The target was the ParE toxin of a Bacteroidota type II toxin-antitoxin system (parDE), with the sequence: MKSYKIKIKDEALVDILNITDWYNERVPNLGLKFQKNTRLQINTLKHNAYSFAIRYKDVRCTLVKKFPFLIHYIIDEDNKVVNVYAIIHTSRNPKIWERKTKK

The starting binder was a nanobody (VHH) of 116 residues: EVQLVESGGGLVQAGGSLRLSCAASGSISSNDVMGWYRQAPGKQRVVVASIILEDLKYYSNSVKGRFTISRDNAKNTVYLQMNSLKPEDTAVYYCWLDDGGGRDYWGQGTQVTVSS

Backbone model:
């Protein structure tokens, strides 16, 4: 089965850095564990992007293991690309999710 | 297997600069995370900087604006340019690589000493 390419949008990159800083300031190196688990989960989308249900519009979500954050992404089947739009705490308002992923 | 060899450490006056290099031997993927940790005497080893994903760089707050991490994939080498050094930067600096399968590799460390 062909794999997908991953594209991480600038806003999602900023999310990763901000969350990393937040954790590292509270517990030494914890943000690096967050980054690792996020990277590993994003990389699974190369092969299993359809395994996670659509949560709103055309956006799917998958959980960063051991952290309360969801990876929000859209599959661009025509180009074989998974676009990662945001990393958002599981308790955040779904309307915020919708605005970050539709442009 | 991956082996990491650091170089470039030494003694420098406060305000000075050093450039650390870490050469990796073996097959290195562009998806591998590389970075630098440091360990001051009596303290735990803590992250300094890393290259996460192909083009994302992370810096601890204590070094932001002073240190720059870079990677030369053709040479399998990661660099840490350290400017405006402070006595608080005195530590053993360790190169680190995470191969995406959960396995970590560490260099033996290079001493950086910043005198006031």
């Amino acid at each position: 089965m062909k794999s997908y390419k991953i594209k991480i949008k600038d806003e999602a990159l900023v999310d990763i850095l901000n969350i990393t800083d937040w954790y590292n300031e509270r517990v030494p190196n914890l943000g690096l564990k967050f980054q690792k688990n996020t990277r590993l989960q994003i990389n699974t989308l190369k092969h299993n992007a359809y395994s996670f249900a659509i949560r709103y519009k055309d956006v799917r979500c998958t959980l960063v293991k051991k952290f309360p954050f969801l990876i929000h992404y859209i599959i661009d089947e025509d180009n074989k690309v998974v676009n990662v739009y945001a990393i958002i705490h599981t308790s955040r308002n779904p309307k915020i999710w919708e605005r970050k992923t539709k442009k | 297997e991956v082996q990491l060899v650091e170089s470039g450490g030494g003694l420098v006056q406060a305000g000075g600069s050093l450039r650390l290099s870490c050469a990796a031997s073996g097959s290195i993927s562009s998806n591998d995370v590389m970075g630098w940790y440091r360990q001051a005497p009596g303290k735990q080893r803590v992250v300094v900087a890393s290259i996460i994903l192909e083009d994302l760089k992370y810096y601890s707050n204590s070094v932001k604006g002073r240190f720059t991490i870079s990677r030369d994939n053709a040479k399998n080498t990661v660099y840490l340019q350290m400017n405006s050094l402070k006595p608080e930067d005195t530590a053993v600096y360790y190169c680190w690589l995470d191969d995406g399968g959960g396995r970590d590799y560490w260099g033996q460390g290079t001493q950086v000493t910043v005198s006031s």

Residues were numbered sequentially along each chain, without an antibody scheme. All structures and binding outcomes described here were computed, and none was measured.

The site was largely helical, mixing hydrophobic target residues (Leu13, Ile16, Leu17, Leu32) with polar and charged ones (Asp21, Asn24, Gln35, Lys36, Arg39). The nanobody's CDR2 lay across much of this surface and reached target Ile8 on a strand. CDR1 met target Arg39, CDR3 met Leu32, Lys36 and Arg39, and the framework's contacts included the target loop at Pro28 and Asn29. Each variant was made from, and compared with, the best design so far, termed the reference.

## Variant 1: p.Leu56Phe and p.Gly100Val

Binder Leu56, in CDR2, rested against target Leu13, Ile16 and Leu17, while Gly100, in CDR3, grazed target Arg39 and Leu40. The predicted effect of p.Leu56Phe with p.Gly100Val on affinity was strongly detrimental. No reliable complex emerged. An aromatic ring may have crowded the helix, or valine may have restricted CDR3, but the effects were not separable.

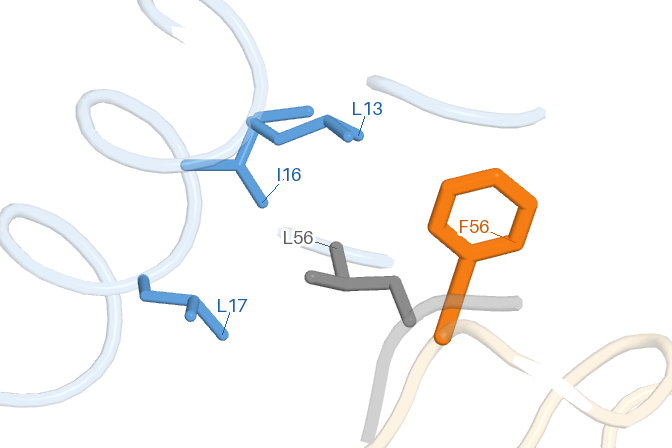
Binder p.Leu56Phe is laid onto the reference pose, with the old side chain gray, the new one orange and target Leu13, Ile16 and Leu17 blue. In every panel, a dashed line is a polar contact in that particular model; only those that persist from model to model count as bonds in the text.

## Variant 2: p.Tyr59Arg and p.Asp98Val

Binder Tyr59, in CDR2, made slight contact with target Asp21, whereas Asp98, in CDR3, formed salt bridges with target Lys36 and Arg39. Following p.Tyr59Arg and p.Asp98Val, predicted binding was greatly reduced. The binder could not be placed with confidence. Loss of the carboxylate facing these basic residues seemed the likelier cause, although Arg59 may have contributed.

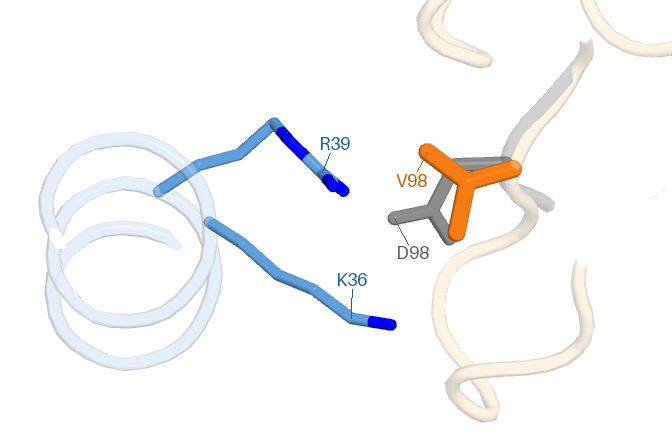
Binder p.Asp98Val is laid onto the reference pose beside target Lys36 and Arg39.

## Variant 3: p.Leu56Ile and p.Gly102Ser

Binder Leu56 covered target Leu13, Ile16 and Leu17, and Gly102, in CDR3, made a backbone hydrogen bond to target Lys36. For p.Leu56Ile with p.Gly102Ser, the prediction was of binding much weakened relative to the reference. The pose was too uncertain to yield contacts. Isoleucine preserves hydrophobicity but branches nearer the backbone, which may have fitted poorly; the role of the serine was unresolved.

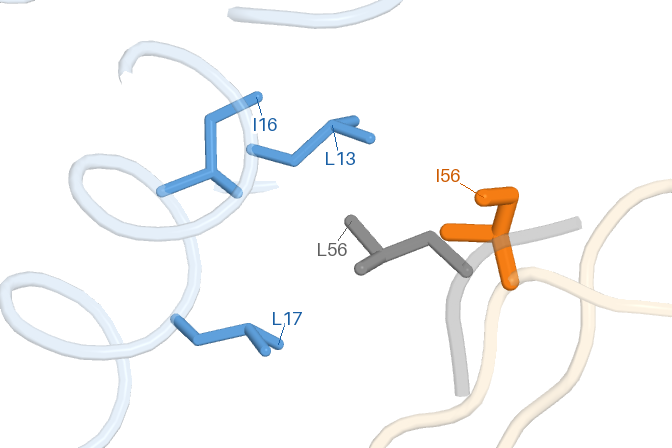
Binder p.Leu56Ile is laid onto the reference pose beside target Leu13, Ile16 and Leu17.

## Variant 4: p.Tyr58Phe

Binder Tyr58, in CDR2, lay against target Leu17, Thr20 and Leu32 and hydrogen-bonded to Asp21 and Asn24. As a variant of the reference, p.Tyr58Phe was predicted to be a far weaker binder. It gave no dependable binding mode. Since only the hydroxyl had been removed, polar bonding at this position appeared to supply something that ring packing alone could not.

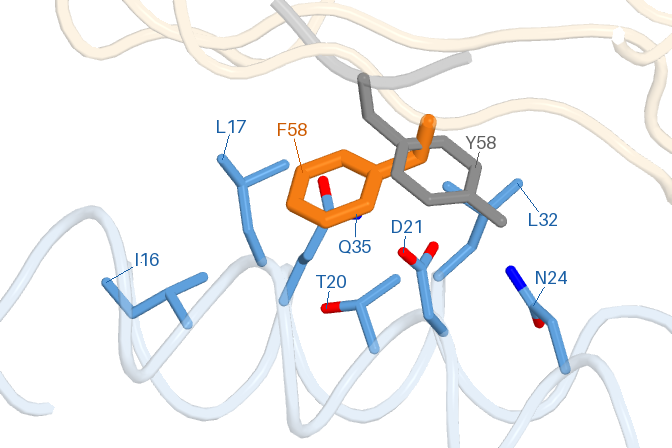
Binder p.Tyr58Phe is shown among target residues including Leu17, Thr20, Asp21, Asn24 and Leu32.

## Variant 5: p.Ser50Thr

Binder Ser50, in CDR2, only brushed target Leu32 and Gln35. Bearing p.Ser50Thr, the nanobody was expected to bind much less strongly. Its position on the target became uncertain. The light original contacts did not explain so large a loss, although there may have been no room for an added methyl group.

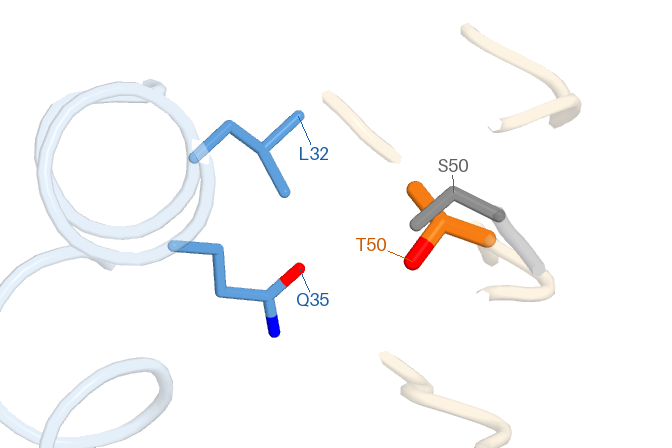
Binder p.Ser50Thr is shown with target Leu32 and Gln35.

## Variant 6: p.Ile52Leu and p.Tyr58Gln

In CDR2, binder Ile52 leaned on target Gln35, and binder Tyr58 combined packing with hydrogen bonds to target Asp21 and Asn24. The effect of p.Ile52Leu with p.Tyr58Gln on computed affinity was severely detrimental. No trustworthy interface was obtained. Glutamine can form hydrogen bonds but lacks the ring's broad surface, which plausibly mattered, though the altered branching at position 52 could also have been responsible.

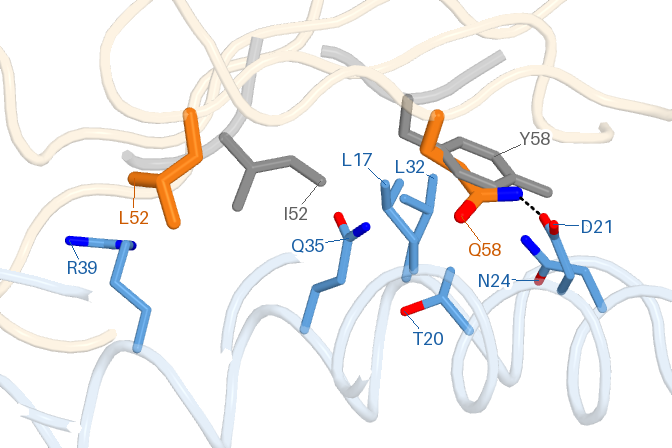
Binder p.Tyr58Gln and p.Ile52Leu are shown with target residues including Asp21, Asn24, Leu32 and Gln35.

## Variant 7: p.Leu53Lys

Binder Leu53, in CDR2, contacted target Ile8 and Arg39. Following p.Leu53Lys, modelled binding was reduced. The pose shifted, with the lysine forming a salt bridge to target Asp10 and lying against Leu13. Binder Asn31 gained a backbone hydrogen bond to target Arg39, binder Tyr37 met target Leu32, and binder Ile52 moved from target Gln35 to Leu13. However, binder Tyr58 left target Thr20, and binder Asp98 lost its salt bridge to target Lys36. The new charge pair apparently did not repay the disturbance elsewhere.

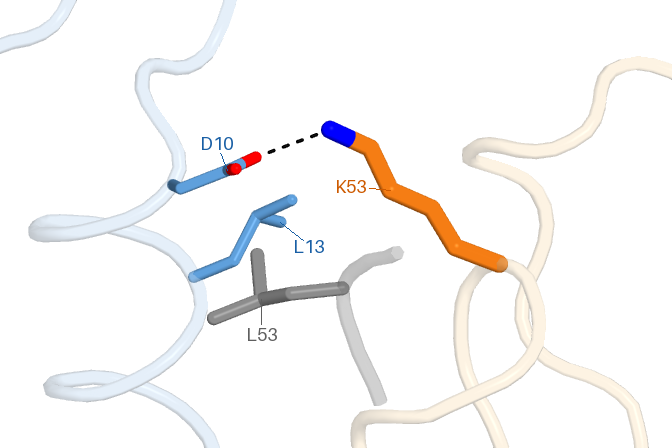
Binder p.Leu53Lys is shown with target Asp10 and Leu13, the old binder laid onto the new pose.

## Variant 8: p.Leu56Ile and p.Gly102Arg

Binder Leu56 still sat on the hydrophobic patch around target Ile16, and binder Gly102 bonded through the backbone to target Lys36. With p.Leu56Ile and p.Gly102Arg, predicted binding was greatly weakened relative to the reference. No convincing pose was found. Isoleucine was the common suspect with variant 3, but arginine near target Lys36 could also have introduced charge repulsion.

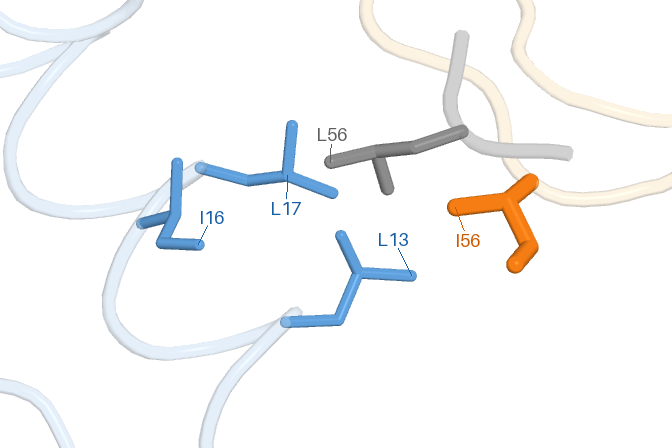
Binder p.Leu56Ile is shown with target Leu13, Ile16 and Leu17.

## Variant 9: p.Leu56Gly and p.Gly102Ser

The same binder residues were changed: Leu56, against target Leu13, Ile16 and Leu17, and Gly102, bonded to target Lys36. As a variant of the reference, p.Leu56Gly with p.Gly102Ser was a stronger predicted binder, and both mutations were carried forward. Gly56 merely grazed target Leu13, Ser102 had no persistent target contact, and binder Gly101 took over the backbone hydrogen bond to target Lys36.

This design differed from variant 3 only at position 56, so glycine was clearly preferred to isoleucine there, although the gain over the reference could not be assigned to either mutation alone. Backbone freedom or relief of crowding in CDR2 may have outweighed the lost packing.

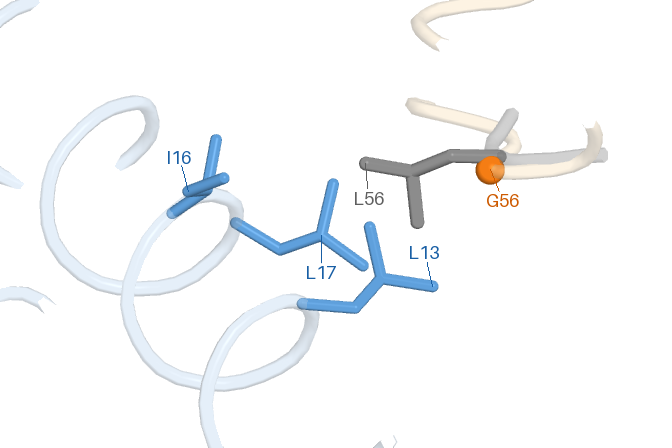
Binder p.Leu56Gly is shown with target Leu13, Ile16 and Leu17.

## Variant 10: p.Leu53Tyr

In the new reference, binder Leu53 lay against target Arg39. Bearing p.Leu53Tyr, the nanobody was predicted to bind far less strongly. Its contacts could not be reliably assigned. The ring may have lacked room among its existing neighbours, or its hydroxyl may have been poorly accommodated near the target's hydrophobic side chains.

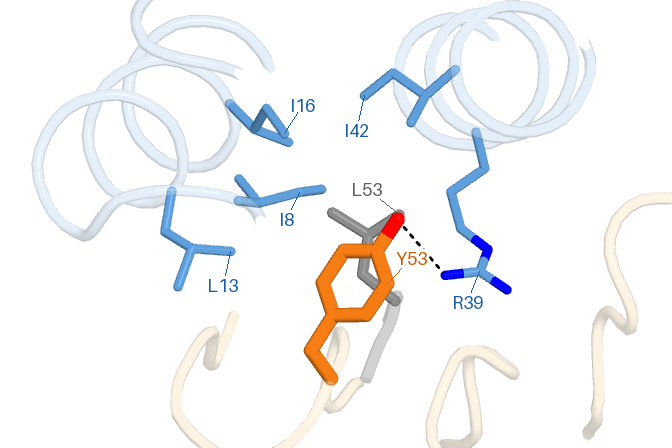
Binder p.Leu53Tyr is shown with target Ile8, Leu13, Ile16, Arg39 and Ile42.

## Variant 11: p.Ser102Gln

Binder Ser102 had no lasting contact with the target. The expected effect of p.Ser102Gln on affinity was detrimental. Glutamine made only glancing contact with target Lys36, which did not account for the decline.

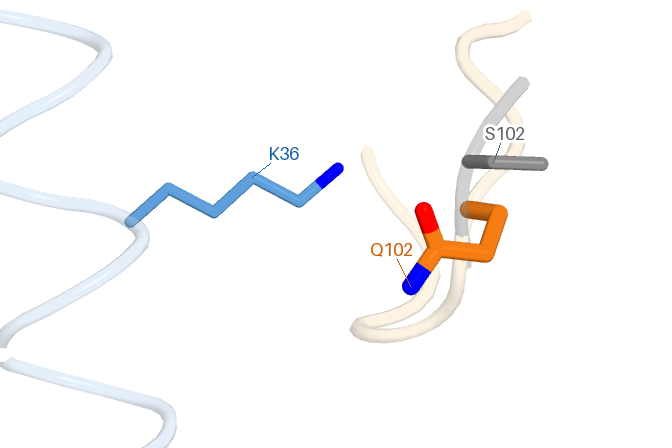
Binder p.Ser102Gln is shown with target Lys36.

## Variant 12: p.Lys57Arg

Binder Lys57, in CDR2, was in marginal contact with target Leu17. Following p.Lys57Arg, predicted binding was enhanced, and this variant became the reference. Arginine kept both the positive charge and the same marginal contact, leaving the gain unexplained by the interface.

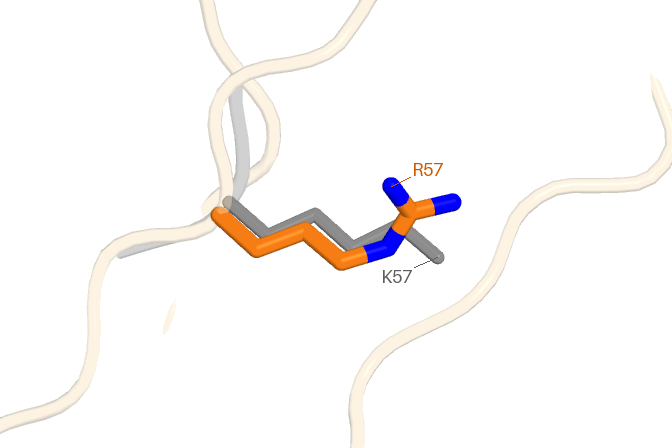
Binder p.Lys57Arg is shown with no target residue close enough to be drawn.

## Variant 13: p.Val33Arg and p.Leu53Arg

Binder Val33, in CDR1, and Leu53, in CDR2, both rested on target Arg39. For p.Val33Arg with p.Leu53Arg, computed binding was sharply weakened relative to the reference. No credible complex resulted. Long, positively charged side chains beside a target arginine probably caused repulsion or crowding, though neither mutation was tested alone.

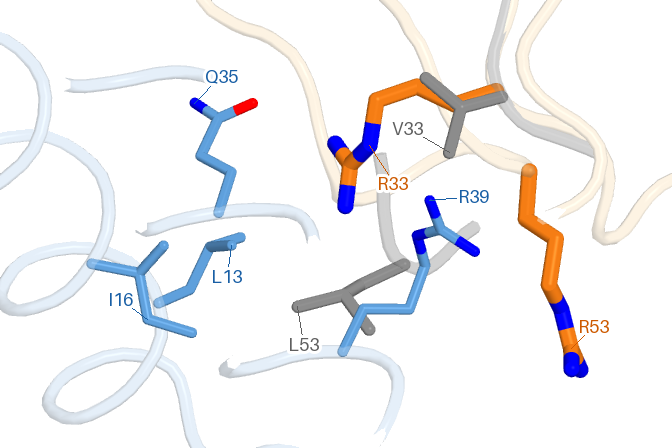
Binder p.Leu53Arg and p.Val33Arg are laid onto the reference pose beside target Leu13, Ile16, Gln35 and Arg39.

## Variant 14: p.Ile52Thr

Binder Ile52 was seated against target Gln35. As a variant of the reference, p.Ile52Thr was modelled as a much weaker binder. Its placement was unreliable. Threonine retains branching near the backbone but is smaller and polar, suggesting that nonpolar bulk mattered here.

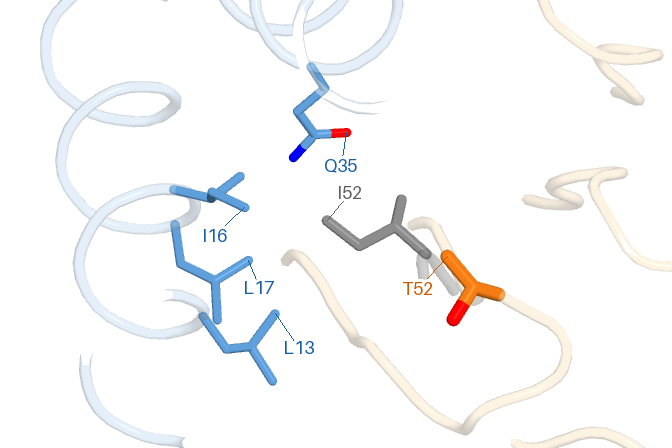
Binder p.Ile52Thr is laid onto the reference pose beside target Leu13, Ile16, Leu17 and Gln35.

## Variant 15: p.Tyr58Asp and p.Asp98Tyr

Binder Tyr58 lay along target Leu17, Thr20 and Asp21, with hydrogen bonds to Asp21 and Asn24, while binder Asp98 paired with target Lys36 and Arg39. Bearing p.Tyr58Asp and p.Asp98Tyr, the nanobody was expected to bind far less strongly. No well-supported pose remained. The exchange put an acid near target Asp21 and removed one from the basic patch, either of which could have sufficed.

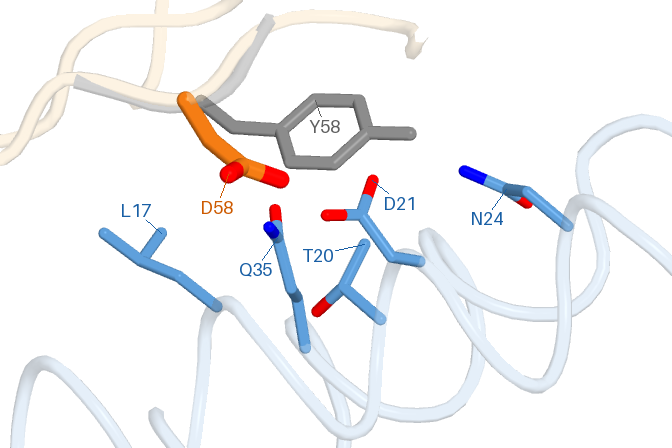
Binder p.Tyr58Asp is laid onto the reference pose beside target Leu17, Thr20, Asp21, Asn24 and Gln35.

## Variant 16: p.Val33Ala and p.Leu53Phe

Binder Val33 and Leu53 shared target Arg39 as a packing partner. The predicted effect of p.Val33Ala with p.Leu53Phe on affinity was beneficial, and both entered the reference. Ala33 stayed against target Arg39, while Phe53 reached target Ile8, Leu13, Ile16, Arg39 and Ile42. Binder Ser50 gained a hydrogen bond to target Gln35, and target Arg39 gained packing from binder Ile52 and a backbone hydrogen bond with binder Asp98. Binder Tyr58 lost its hydrogen bond to target Asp21.

The phenyl ring appeared to fill a hydrophobic recess more completely than leucine had. Its contrast with tyrosine in variant 10 could have reflected the missing hydroxyl, space freed by alanine, or both, so the credit belonged to the pair.

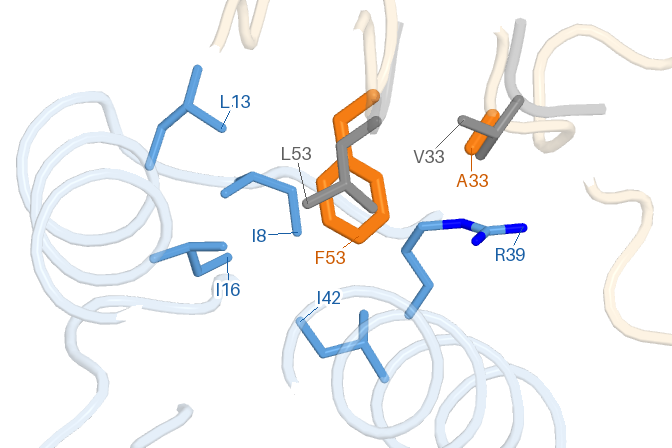
Binder p.Leu53Phe and p.Val33Ala are shown with target Ile8, Leu13, Ile16, Arg39 and Ile42.

## Variant 17: p.Asp99Arg

Binder Asp99, in CDR3, only skimmed target Arg39. Following p.Asp99Arg, predicted binding was essentially unaltered, and the reference was retained. Arginine made the same faint contact. Tolerance of a charge reversal suggested that this side chain lay largely outside the interface.

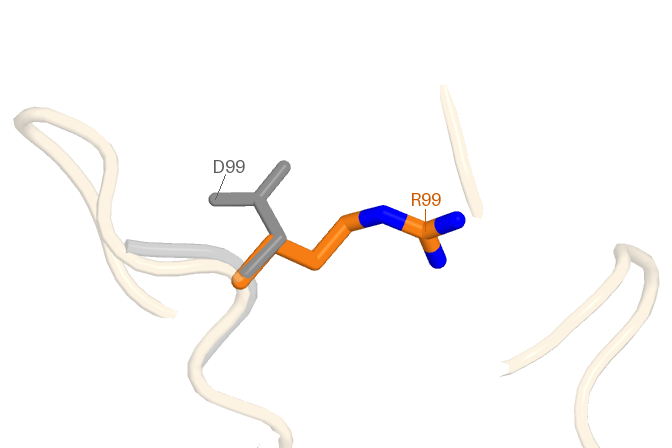
Binder p.Asp99Arg is shown with no target residue near enough to be drawn.

## The resulting design and the preferences of the site

The best design was variant 16, carrying p.Val33Ala, p.Leu53Phe, p.Leu56Gly, p.Lys57Arg and p.Gly102Ser. It had a confidently modelled interface and was predicted to bind far better than the starting nanobody. Its sequence was: EVQLVESGGGLVQAGGSLRLSCAASGSISSNDAMGWYRQAPGKQRVVVASIIFEDGRYYSNSVKGRFTISRDNAKNTVYLQMNSLKPEDTAVYYCWLDDGGSRDYWGQGTQVTVSS

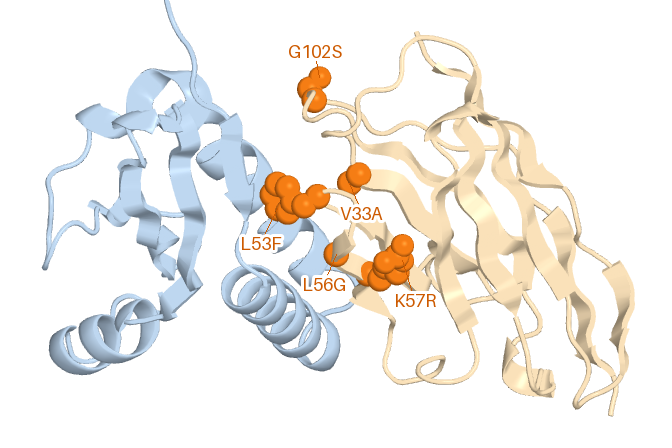
The whole final complex is shown with the target pale blue, the binder pale orange and the side chains that differ from the start as orange spheres.

The predictions favored a hydrophobic CDR2 surface flanked by specific polar contacts. On the binder, this meant nonpolar bulk at Ile52, and Phe53, paired with a small Ala33, against target Ile8, Leu13, Ile16, Arg39 and Ile42. Binder position 58 favored tyrosine, whose hydrogen bond to target Asn24 persisted in the best design. An acid at position 98 suited target Lys36 and Arg39, although it was never replaced alone. Binder Trp96 and the framework residues Gln44, Arg45, Val47, Asn61 and Lys64 also carried the interface but were not varied.

Elsewhere on the binder, the predictions favored small residues (Ser50, and Gly56 together with Ser102) and, for unclear reasons, arginine at 57. They disfavored enlarging Ser50 or Ser102, placing a smaller polar residue at 52, introducing a positive charge at 53 or tyrosine there alongside Val33, and removing the hydroxyl of Tyr58. On the evidence of paired mutations, they also argued against isoleucine or phenylalanine at 56 and against giving up the charge of Asp98.